Designing a nanobody against the ribonuclease P protein

The target is the ribonuclease P protein component from Bacillota: MEECILERLASKEDFRRVYAGGNLKYGRYVVVTALPVDEEIVRVGFSVGRKVGNAVTRNRIKRRMREIVRGVSPELAPGYHIVIGAKRSSAAASFADLRADLLKAMQGLRCLPRMMNGGENA

The starting nanobody, numbered sequentially along its chain: EVQLVESGGGLVQPGGSLRLSCTASGMISGINYMGWYRQAPGNQRELAATINTVGNTIYADSVKGRFTISRDKNTVYLQMNSLKPEDTAVYYCHLLDFADGLDWDEYWGQGTQVTVSS

Predicted complex (target, then binder):
């Protein structure tokens, strides 16, 4: 089986545990916090606060982030609880820019593998 | 609204030490990270060190062993030892407040120049 198991982080307590113990990367549009855990699955939660915009805007940004993560779910490293927070700047981001920013942060946290440099291992 | 009050910085010789401080005024609740990002001329702003409300610390590789971040409630301190010319930068106090975990806010200080030069 080639698929990574991707589940949702939803509870305030789960988010709190990630914030308390995880590592973080700060992007232009997002803040990603990842906590290594002793599980075979990946759990992802999204935090899009009222300061990002009205409910329509917040739902749109959350949907975009969810779609980006789903699109790379087969490549996610197992054993992470991840919270993805949207910055206010995300409301004006194009989908492509949001995607690039989010994936770079996840690669920096090693919860998403990166391509070898130079096509070999550099 | 939260305000960040920075102090410290200045000119120091290589091998010297400086101590930065930053106090957050206003209501801050829940888990938050306070610390410093720095920006040298011609470079992007990068994390130097940050610490959260329960003592979890994150350091950039370039400062590990030389910088020590510590925290007393809403005041954080950055002890910078064995300073090198490459540590020259504007150091910005940074607060990332996760509040209740479903909403979060970011605040930046106005910046403090640190110059390491003979």
């Amino acid at each position: 089986m080639e698929e990574c198991i991707l589940e949702r982080l939803a509870s305030k307590e789960d988010f709190r545990r990630v914030y308390a113990g995880g590592n973080l990367k700060y992007g232009r549009y997002v803040v990603v916090t990842a906590l290594p855990v002793d599980e075979e699955i990946v759990r992802v939660g999204f935090s899009v606060g009222r300061k990002v915009g009205n409910a329509v805007t917040r739902n749109r940004i959350k949907r975009r982030m969810r779609e980006i993560v789903r699109g790379v779910s087969p490549e996610l490293a197992p054993g992470y609880h991840i919270v993805i927070g949207a910055k206010r700047s995300s409301a004006a981001a194009s989908f492509a820019d949001l995607r690039a920013d989010l994936l770079k942060a996840m690669q920096g946290l090693r919860c998403l593998p990166r391509m070898m440099n130079g096509g070999e291992n550099a | 609204e939260v305000q960040l009050v920075e102090s410290g910085g200045g000119l120091v010789q290589p091998g010297g030490s400086l101590r930065l401080s930053c106090t957050a005024s206003g209501m801050i609740s829940g888990i938050n990270y306070m610390g410093w990002y720095r920006q040298a001329p011609g470079n992007q702003r990068e994390l130097a060190a940050t610490i959260n409300t329960v003592g979890n610390t994150i350091y950039a590789d370039s400062v590990k062993g030389r910088f020590t971040i510590s925290r007393d409630k809403n005041t954080v301190y950055l002890q910078m030892n064995s300073l090198k010319p490459e540590d020259t930068a504007v150091y910005y106090c940074h607060l990332l407040d996760f509040a209740d975990g479903l909403d979060w806010d970011e605040y930046w200080g106005q910046g403090t120049q640190v110059t390491v030069s003979s």

All structures and binding effects described here come from prediction, not from measurement.

Round 1 makes Asp100Phe and Trp104Gly in the binder's CDR3. Asp100 forms a salt bridge with target Lys12, and Trp104 rests against target Val31, Gly85, Ala86 and Lys87. True or false: this variant is predicted to bind less tightly than the starting design.

Result: True, and no reliable binding arrangement emerges. Losing a charge pair, a large buried ring or both could explain it. The starting design remains the running best.

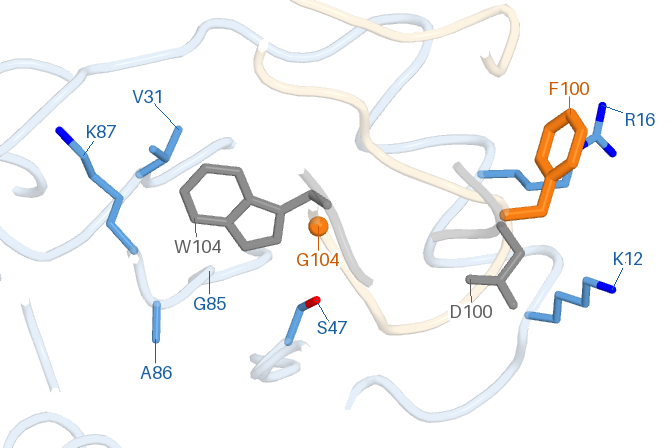
Trp104Gly and Asp100Phe near target Lys12, Val31 and Lys87, with old side chains gray, new ones orange and target residues blue. In every panel, a dashed line is a polar contact in that particular model; the description keeps to bonds found in a majority of the models.

Round 2 makes Gly30Ser and Ile31Phe in CDR1. Gly30 has no lasting target contact, while Ile31 lies against target Arg16 and Tyr19. How would these mutations change the interaction?

Result: They are predicted to weaken it, and are dropped. The binder cannot be placed with confidence. Phenylalanine may crowd the target's helix, or the loop may need glycine's flexibility.

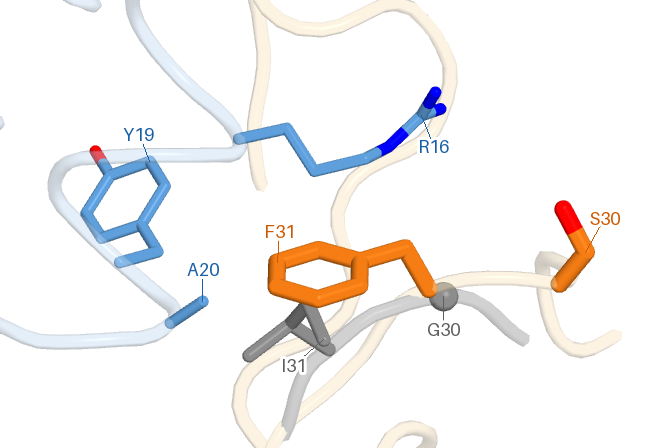
Ile31Phe and Gly30Ser with target Arg16, Tyr19 and Ala20.

Round 3 pairs Gly30Arg with Ile58Ser in CDR2, where the isoleucine touches target Leu24. How does this pair look for binding?

Result: Poor; predicted binding deteriorates, with no dependable model of the complex, and the running best stands. Serine probably covers the target's leucine poorly, though replacing Gly30 could also be responsible.

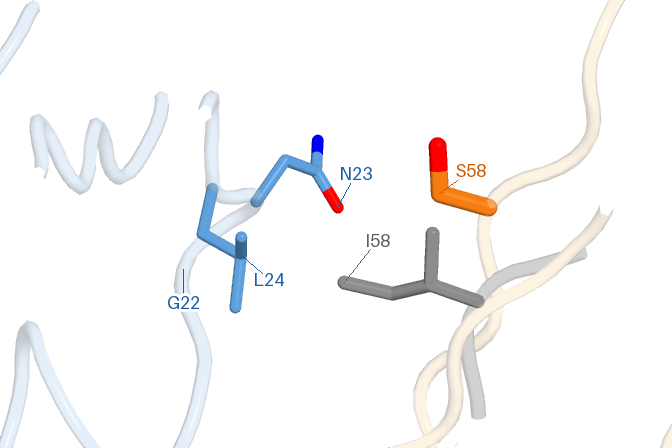
Ile58Ser with target Gly22, Asn23 and Leu24.

Round 4 makes His94Tyr at the base of CDR3, where the histidine leans on target Tyr26. True or false: the variant is expected to bind less tightly than the running best.

Result: False; predicted binding is roughly equal, and His94 stays. Tyrosine keeps the Tyr26 contact, suggesting that either ring serves, although binder Asn56 loses its hydrogen bond to the backbone of target Gly22.

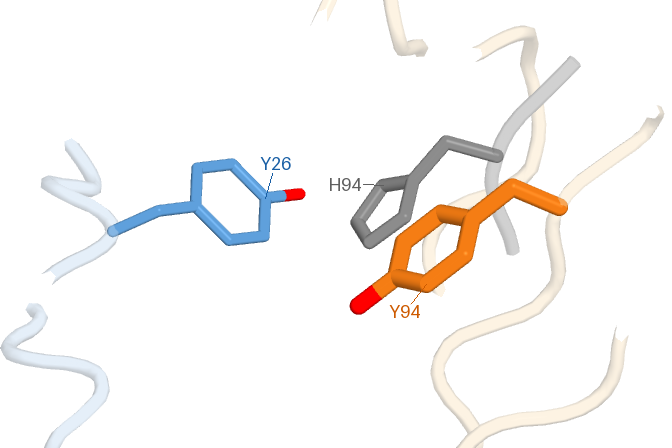
His94Tyr beside target Tyr26.

Round 5 makes Gly101Ala and Asp105Tyr in CDR3. The backbone of Gly101 hydrogen-bonds to target Tyr19, and Asp105 forms a salt bridge with target Lys51. How would these mutations change the interaction?

Result: They are predicted to strengthen it, giving a new running best. Ala101 keeps the Tyr19 bond, adds a backbone bond to target Ser47 and nestles against target Lys12 and Phe15. Tyr105 finds no steady partner, and several neighboring contacts shift. The added methyl group may fill a small gap, but neither mutation is tested alone.

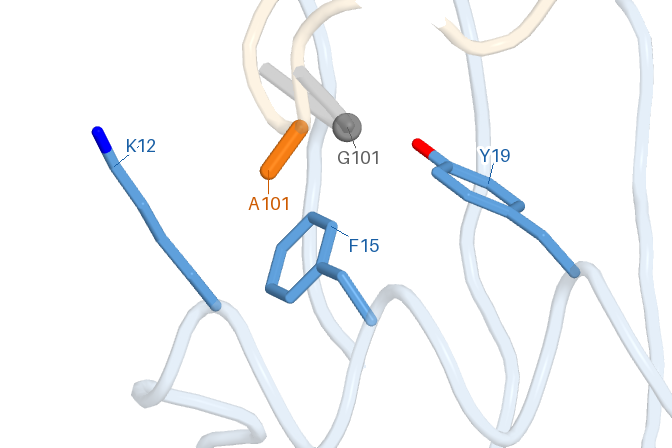
Gly101Ala with target Lys12, Phe15 and Tyr19.

Round 6 makes Tyr33Phe in CDR1 and Trp104Phe in CDR3. Tyr33 touches target Leu24 and hydrogen-bonds to the Gly22 backbone. Trp104 now contacts target Val31, Lys51 and Lys87, with a backbone bond to Lys51. How does this pair look for binding?

Result: Promising: predicted binding improves, and both mutations join the running best. Phe33 gives up the hydrogen bond but stays on Leu24. Phe104 retains the tryptophan's contacts and also reaches target Gly85 and Ala86, so the smaller ring may sit more snugly against that strand. Either mutation could supply the gain.

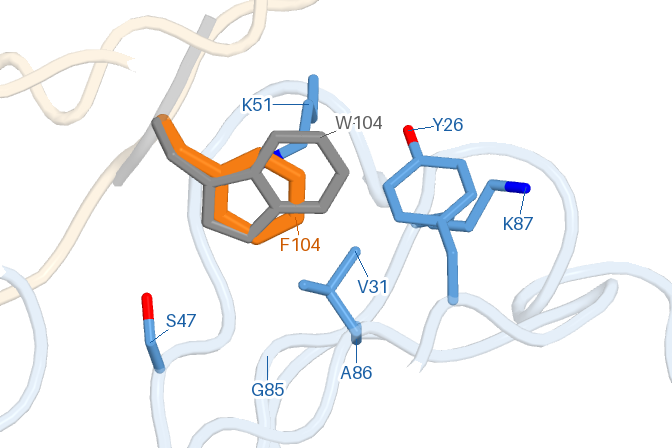
Trp104Phe among target Val31, Lys51, Gly85, Ala86 and Lys87.

Round 7 makes Phe98Leu and Glu106Ala in CDR3. Phe98 rests on target Tyr19, while Glu106 only grazes target Tyr26 and Lys87. True or false: the variant is predicted to bind less tightly than the running best.

Result: True, by a wide margin, and it is discarded. No trustworthy arrangement is found. Leucine may be a poor substitute for a ring against Tyr19, and the acid at 106 may matter more than its light contacts suggest.

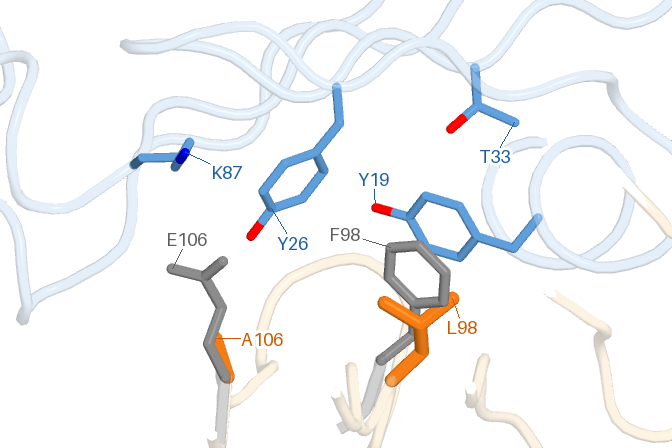
Phe98Leu and Glu106Ala, laid onto the earlier design's pose, near target Tyr19, Tyr26 and Lys87.

Round 8 makes Glu106Asp alone, shortening the side chain that brushes target Tyr26 and Lys87. How would this change the interaction?

Result: It is predicted to strengthen it, and becomes the running best. Asp106 hydrogen-bonds to Tyr26, while binder Ala101 gains contact with target Arg16 and binder Leu102 with target Lys12. The shorter acid probably holds its carboxylate at a better distance from the tyrosine.

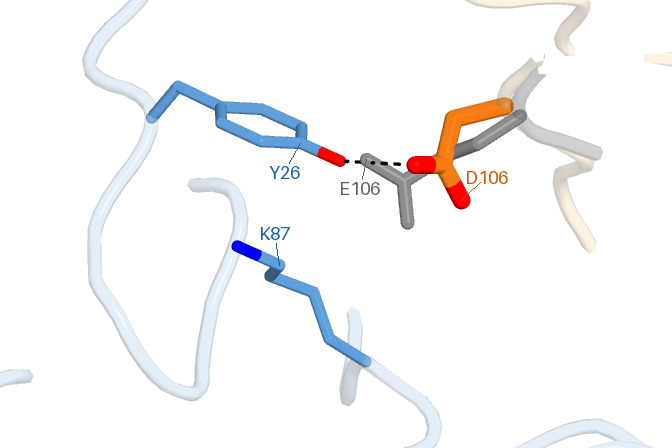
Glu106Asp with target Tyr26 and Lys87.

Round 9 combines Ile58Met with Leu96Val, Leu102Trp and Asp103Arg in CDR3. Ile58 touches target Asn23 and Leu24, Leu96 touches Leu24 and Tyr26, and Leu102 touches Lys12 and Phe15. Asp103 lies against target Gly49 and pairs with Lys51, and the backbones of 102 and 103 bond to target Ser47. How does this set look for binding?

Result: Very poor; predicted binding deteriorates sharply, the binder's placement is uncertain, and the set is dropped. Arginine may be repelled by Lys51 and tryptophan may not fit, but no single mutation can be blamed.

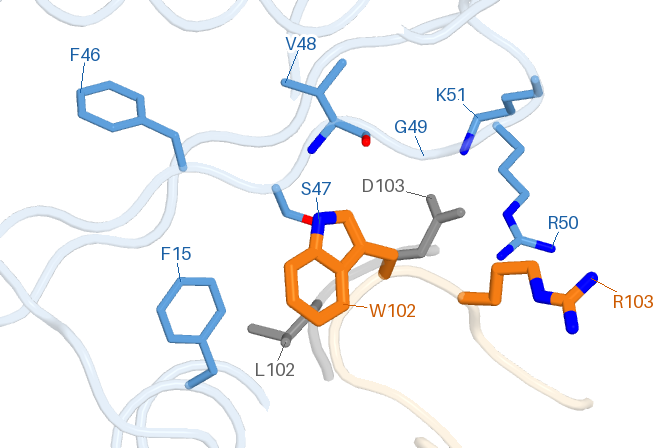
Leu102Trp and Asp103Arg near target Phe15, Ser47, Gly49 and Lys51.

Round 10 makes Ile31Val in CDR1, where the isoleucine now spans target Arg16, Tyr19 and Ala20. True or false: the variant is expected to bind less tightly than the running best.

Result: True, so Ile31 stays. Valine reaches only Tyr19, and binder Ala101 loses touch with Arg16. Isoleucine's extra carbon seems necessary to cover this face of the helix.

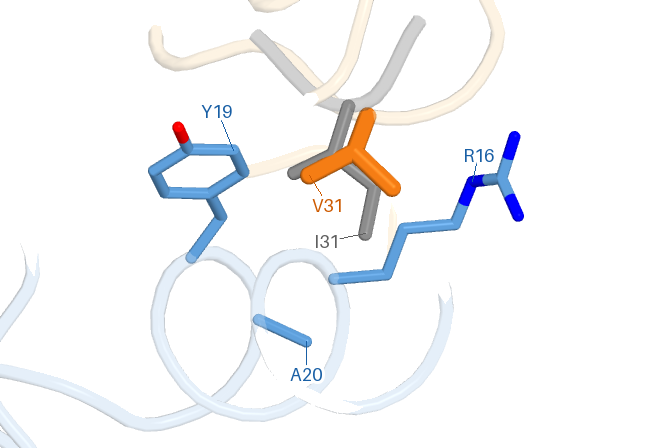
Ile31Val with target Arg16, Tyr19 and Ala20.

Round 11 makes Asp100Glu and Ala101Pro. Asp100 now only skims target Lys12 and Arg16, whereas Ala101 sits against both and bonds to target Tyr19 through its backbone. How would these mutations change the interaction?

Result: They are predicted to weaken it, and neither is kept. Glu100 has no steady partner. Pro101 touches target Lys12 and Phe15 but loses Arg16 and the Tyr19 bond. Proline has no backbone NH to donate, which may explain the decline.

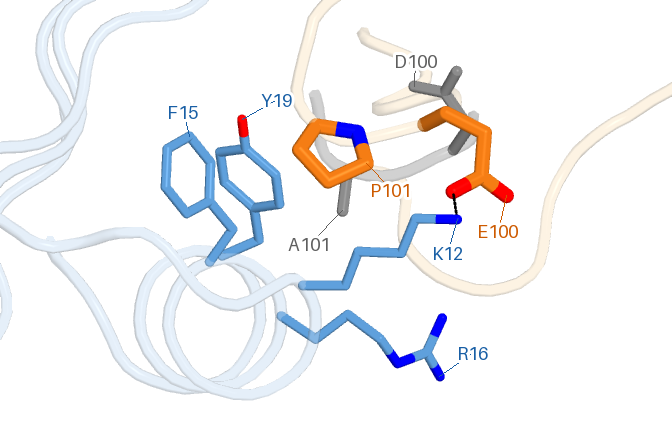
Ala101Pro and Asp100Glu with target Lys12, Phe15, Arg16 and Tyr19.

Round 12 makes Asn56Leu in CDR2 and Asp100Asn. Asn56 hydrogen-bonds to the backbone of target Gly22, and Asp100 lightly contacts target Lys12 and Arg16. How does this pair look for binding?

Result: Poor; predicted binding deteriorates and the running best holds. Leu56 touches target Gly21, but its side chain cannot hydrogen-bond. Asn100 keeps the faint contacts without the negative charge. Either loss could matter.

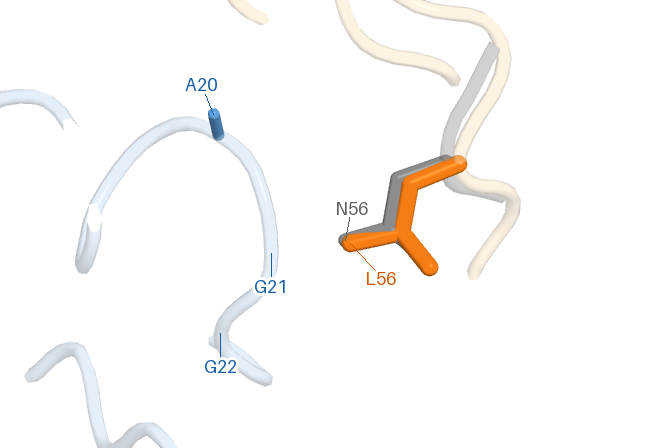
Asn56Leu beside target Ala20, Gly21 and Gly22.

Round 13 makes Leu96Glu in CDR3, where the leucine lies against target Leu24 and Tyr26. True or false: the variant is predicted to bind less tightly than the running best.

Result: True, far less tightly, so Leu96 stays. No convincing complex forms in the model. Burying a charge against this largely nonpolar patch is probably costly.

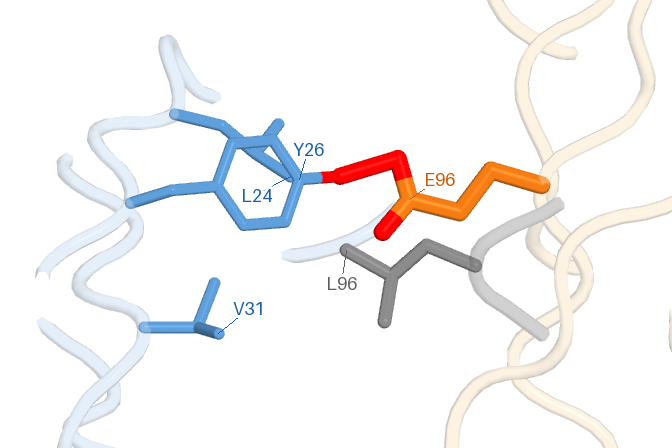
Leu96Glu with target Leu24, Tyr26 and Val31.

Round 14 makes Asn56Arg and Ile58Met in CDR2, with Ala99Gly and Tyr105Glu in CDR3. Asn56 bonds to the backbone of target Gly22, Ile58 touches target Asn23 and Leu24, and neither Ala99 nor Tyr105 has a steady partner. How would these mutations change the interaction?

Result: They are predicted to strengthen it, and all enter the running best. Arg56 lies along target Gly21 and hydrogen-bonds to Asn23 and the backbones of Gly21 and Gly22. Glu105 forms a salt bridge with target Arg88. Met58 keeps the isoleucine's contacts, Gly99 makes none, and binder Asp103 lets go of target Ser47 and Gly49. The new polar contacts plausibly drive the gain, though none is isolated here.

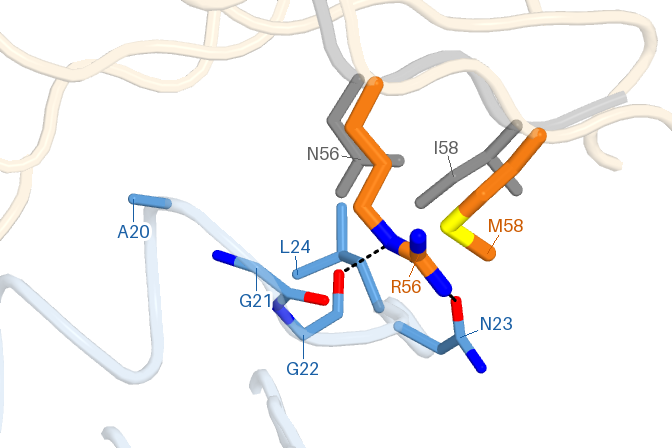
Asn56Arg and Ile58Met along target Gly21, Gly22, Asn23 and Leu24.

Round 15 makes Met58His and Glu105Trp. Met58 covers target Asn23 and Leu24, and Glu105 pairs with target Arg88. How does this pair look for binding?

Result: Very poor; predicted binding falls steeply, and both are dropped. His58 touches only Asn23, Trp105 merely grazes target Lys51, and binder Arg56 loses its bond to target Gly22. Uncovering Leu24 and breaking the salt bridge may both contribute, although an earlier design improved with an uncharged tyrosine at 105.

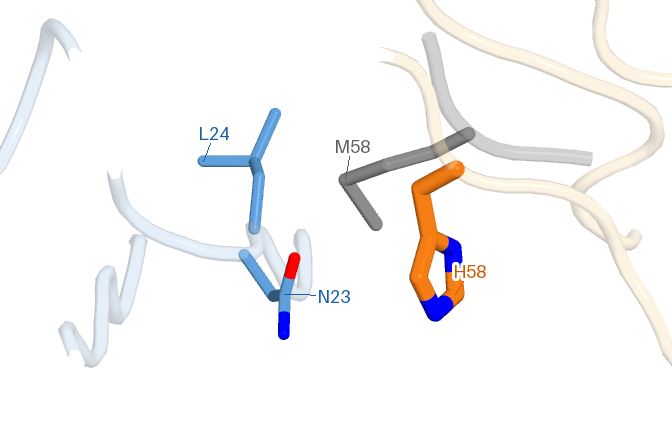
Met58His with target Asn23 and Leu24.

Round 16 makes Phe33Ile, Asp100Asn, Leu102Phe and Asp106Asn. Phe33 touches target Leu24, and Asp100 skims Lys12 and Arg16. Leu102 sits against target Lys12 and Phe15 with a backbone bond to Ser47, while Asp106 touches and hydrogen-bonds to Tyr26. True or false: the variant is expected to bind less tightly than the running best.

Result: True, much less tightly, and it is set aside with no reliable placement on the target. Removing acids near a basic surface and reshaping nonpolar contacts are both possible causes.

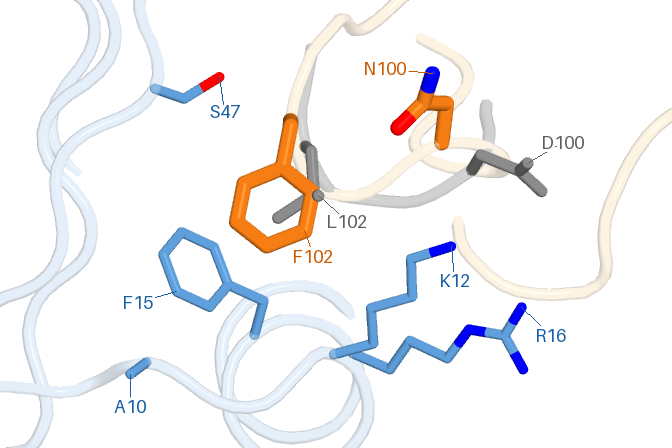
Leu102Phe and Asp100Asn near target Lys12, Phe15, Arg16 and Ser47.

Round 17 makes Arg56Asp, replacing the CDR2 side chain that hydrogen-bonds to target Gly21, Gly22 and Asn23. How would this change the interaction?

Result: It is predicted to weaken it greatly, so Arg56 stays. Asp56 scarcely reaches Gly21, binder Asn52 loses its bond to the target's Tyr19 backbone, and binder Val54 leaves target Ala20. Exposed backbone carbonyls probably call for a hydrogen-bond donor, which arginine and asparagine offer but aspartate and leucine do not.

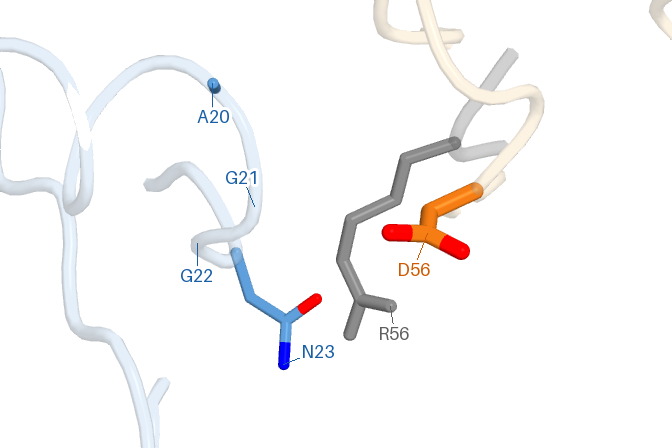
Arg56Asp with target Ala20, Gly21, Gly22 and Asn23.

The best design overall comes from round 14: EVQLVESGGGLVQPGGSLRLSCTASGMISGINFMGWYRQAPGNQRELAATINTVGRTMYADSVKGRFTISRDKNTVYLQMNSLKPEDTAVYYCHLLDFGDALDFEDYWGQGTQVTVSS

It differs from the start by Tyr33Phe, Asn56Arg, Ile58Met, Ala99Gly, Gly101Ala, Trp104Phe, Asp105Glu and Glu106Asp. Its predicted binding is far better, with moderate confidence in the modelled interface.

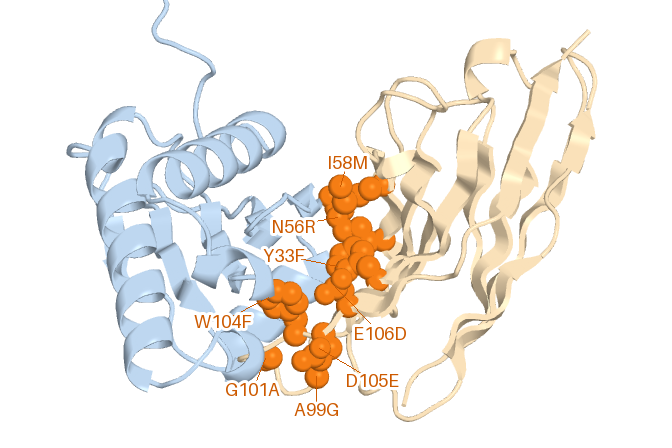
The whole final complex, with the target pale blue, the binder pale orange and side chains that differ from the start as orange spheres.

The predictions favor close-fitting nonpolar side chains at the heart of this interface. Binder Ile31, Phe98, Ala101 and Leu102 cover the target's helix from Lys12 to Ala20, with backbone bonds from 101 to Tyr19 and from 102 to Ser47. Phe33, Met58 and Leu96 gather around target Leu24, a ring at 94 meets Tyr26, and Phe104 fits between Val31, Lys51 and Gly85 to Lys87.

Around these, the predictions favor hydrogen-bond donors in CDR2, with Asn52 facing the target's backbone at Tyr19 and Ala20 and Arg56 reaching Gly21 to Asn23. In CDR3 they favor acids: Asp103 for target Lys51, Glu105 for Arg88 and the short Asp106 for Tyr26.

The clearest things to avoid, each tested alone, are an acid at 56 or 96 and shortening Ile31 to valine. The predictions also disfavor small polar residues or histidine at 58, proline at 101, aromatic rings at 102 and glycine at 104, although that evidence comes only from combined mutations.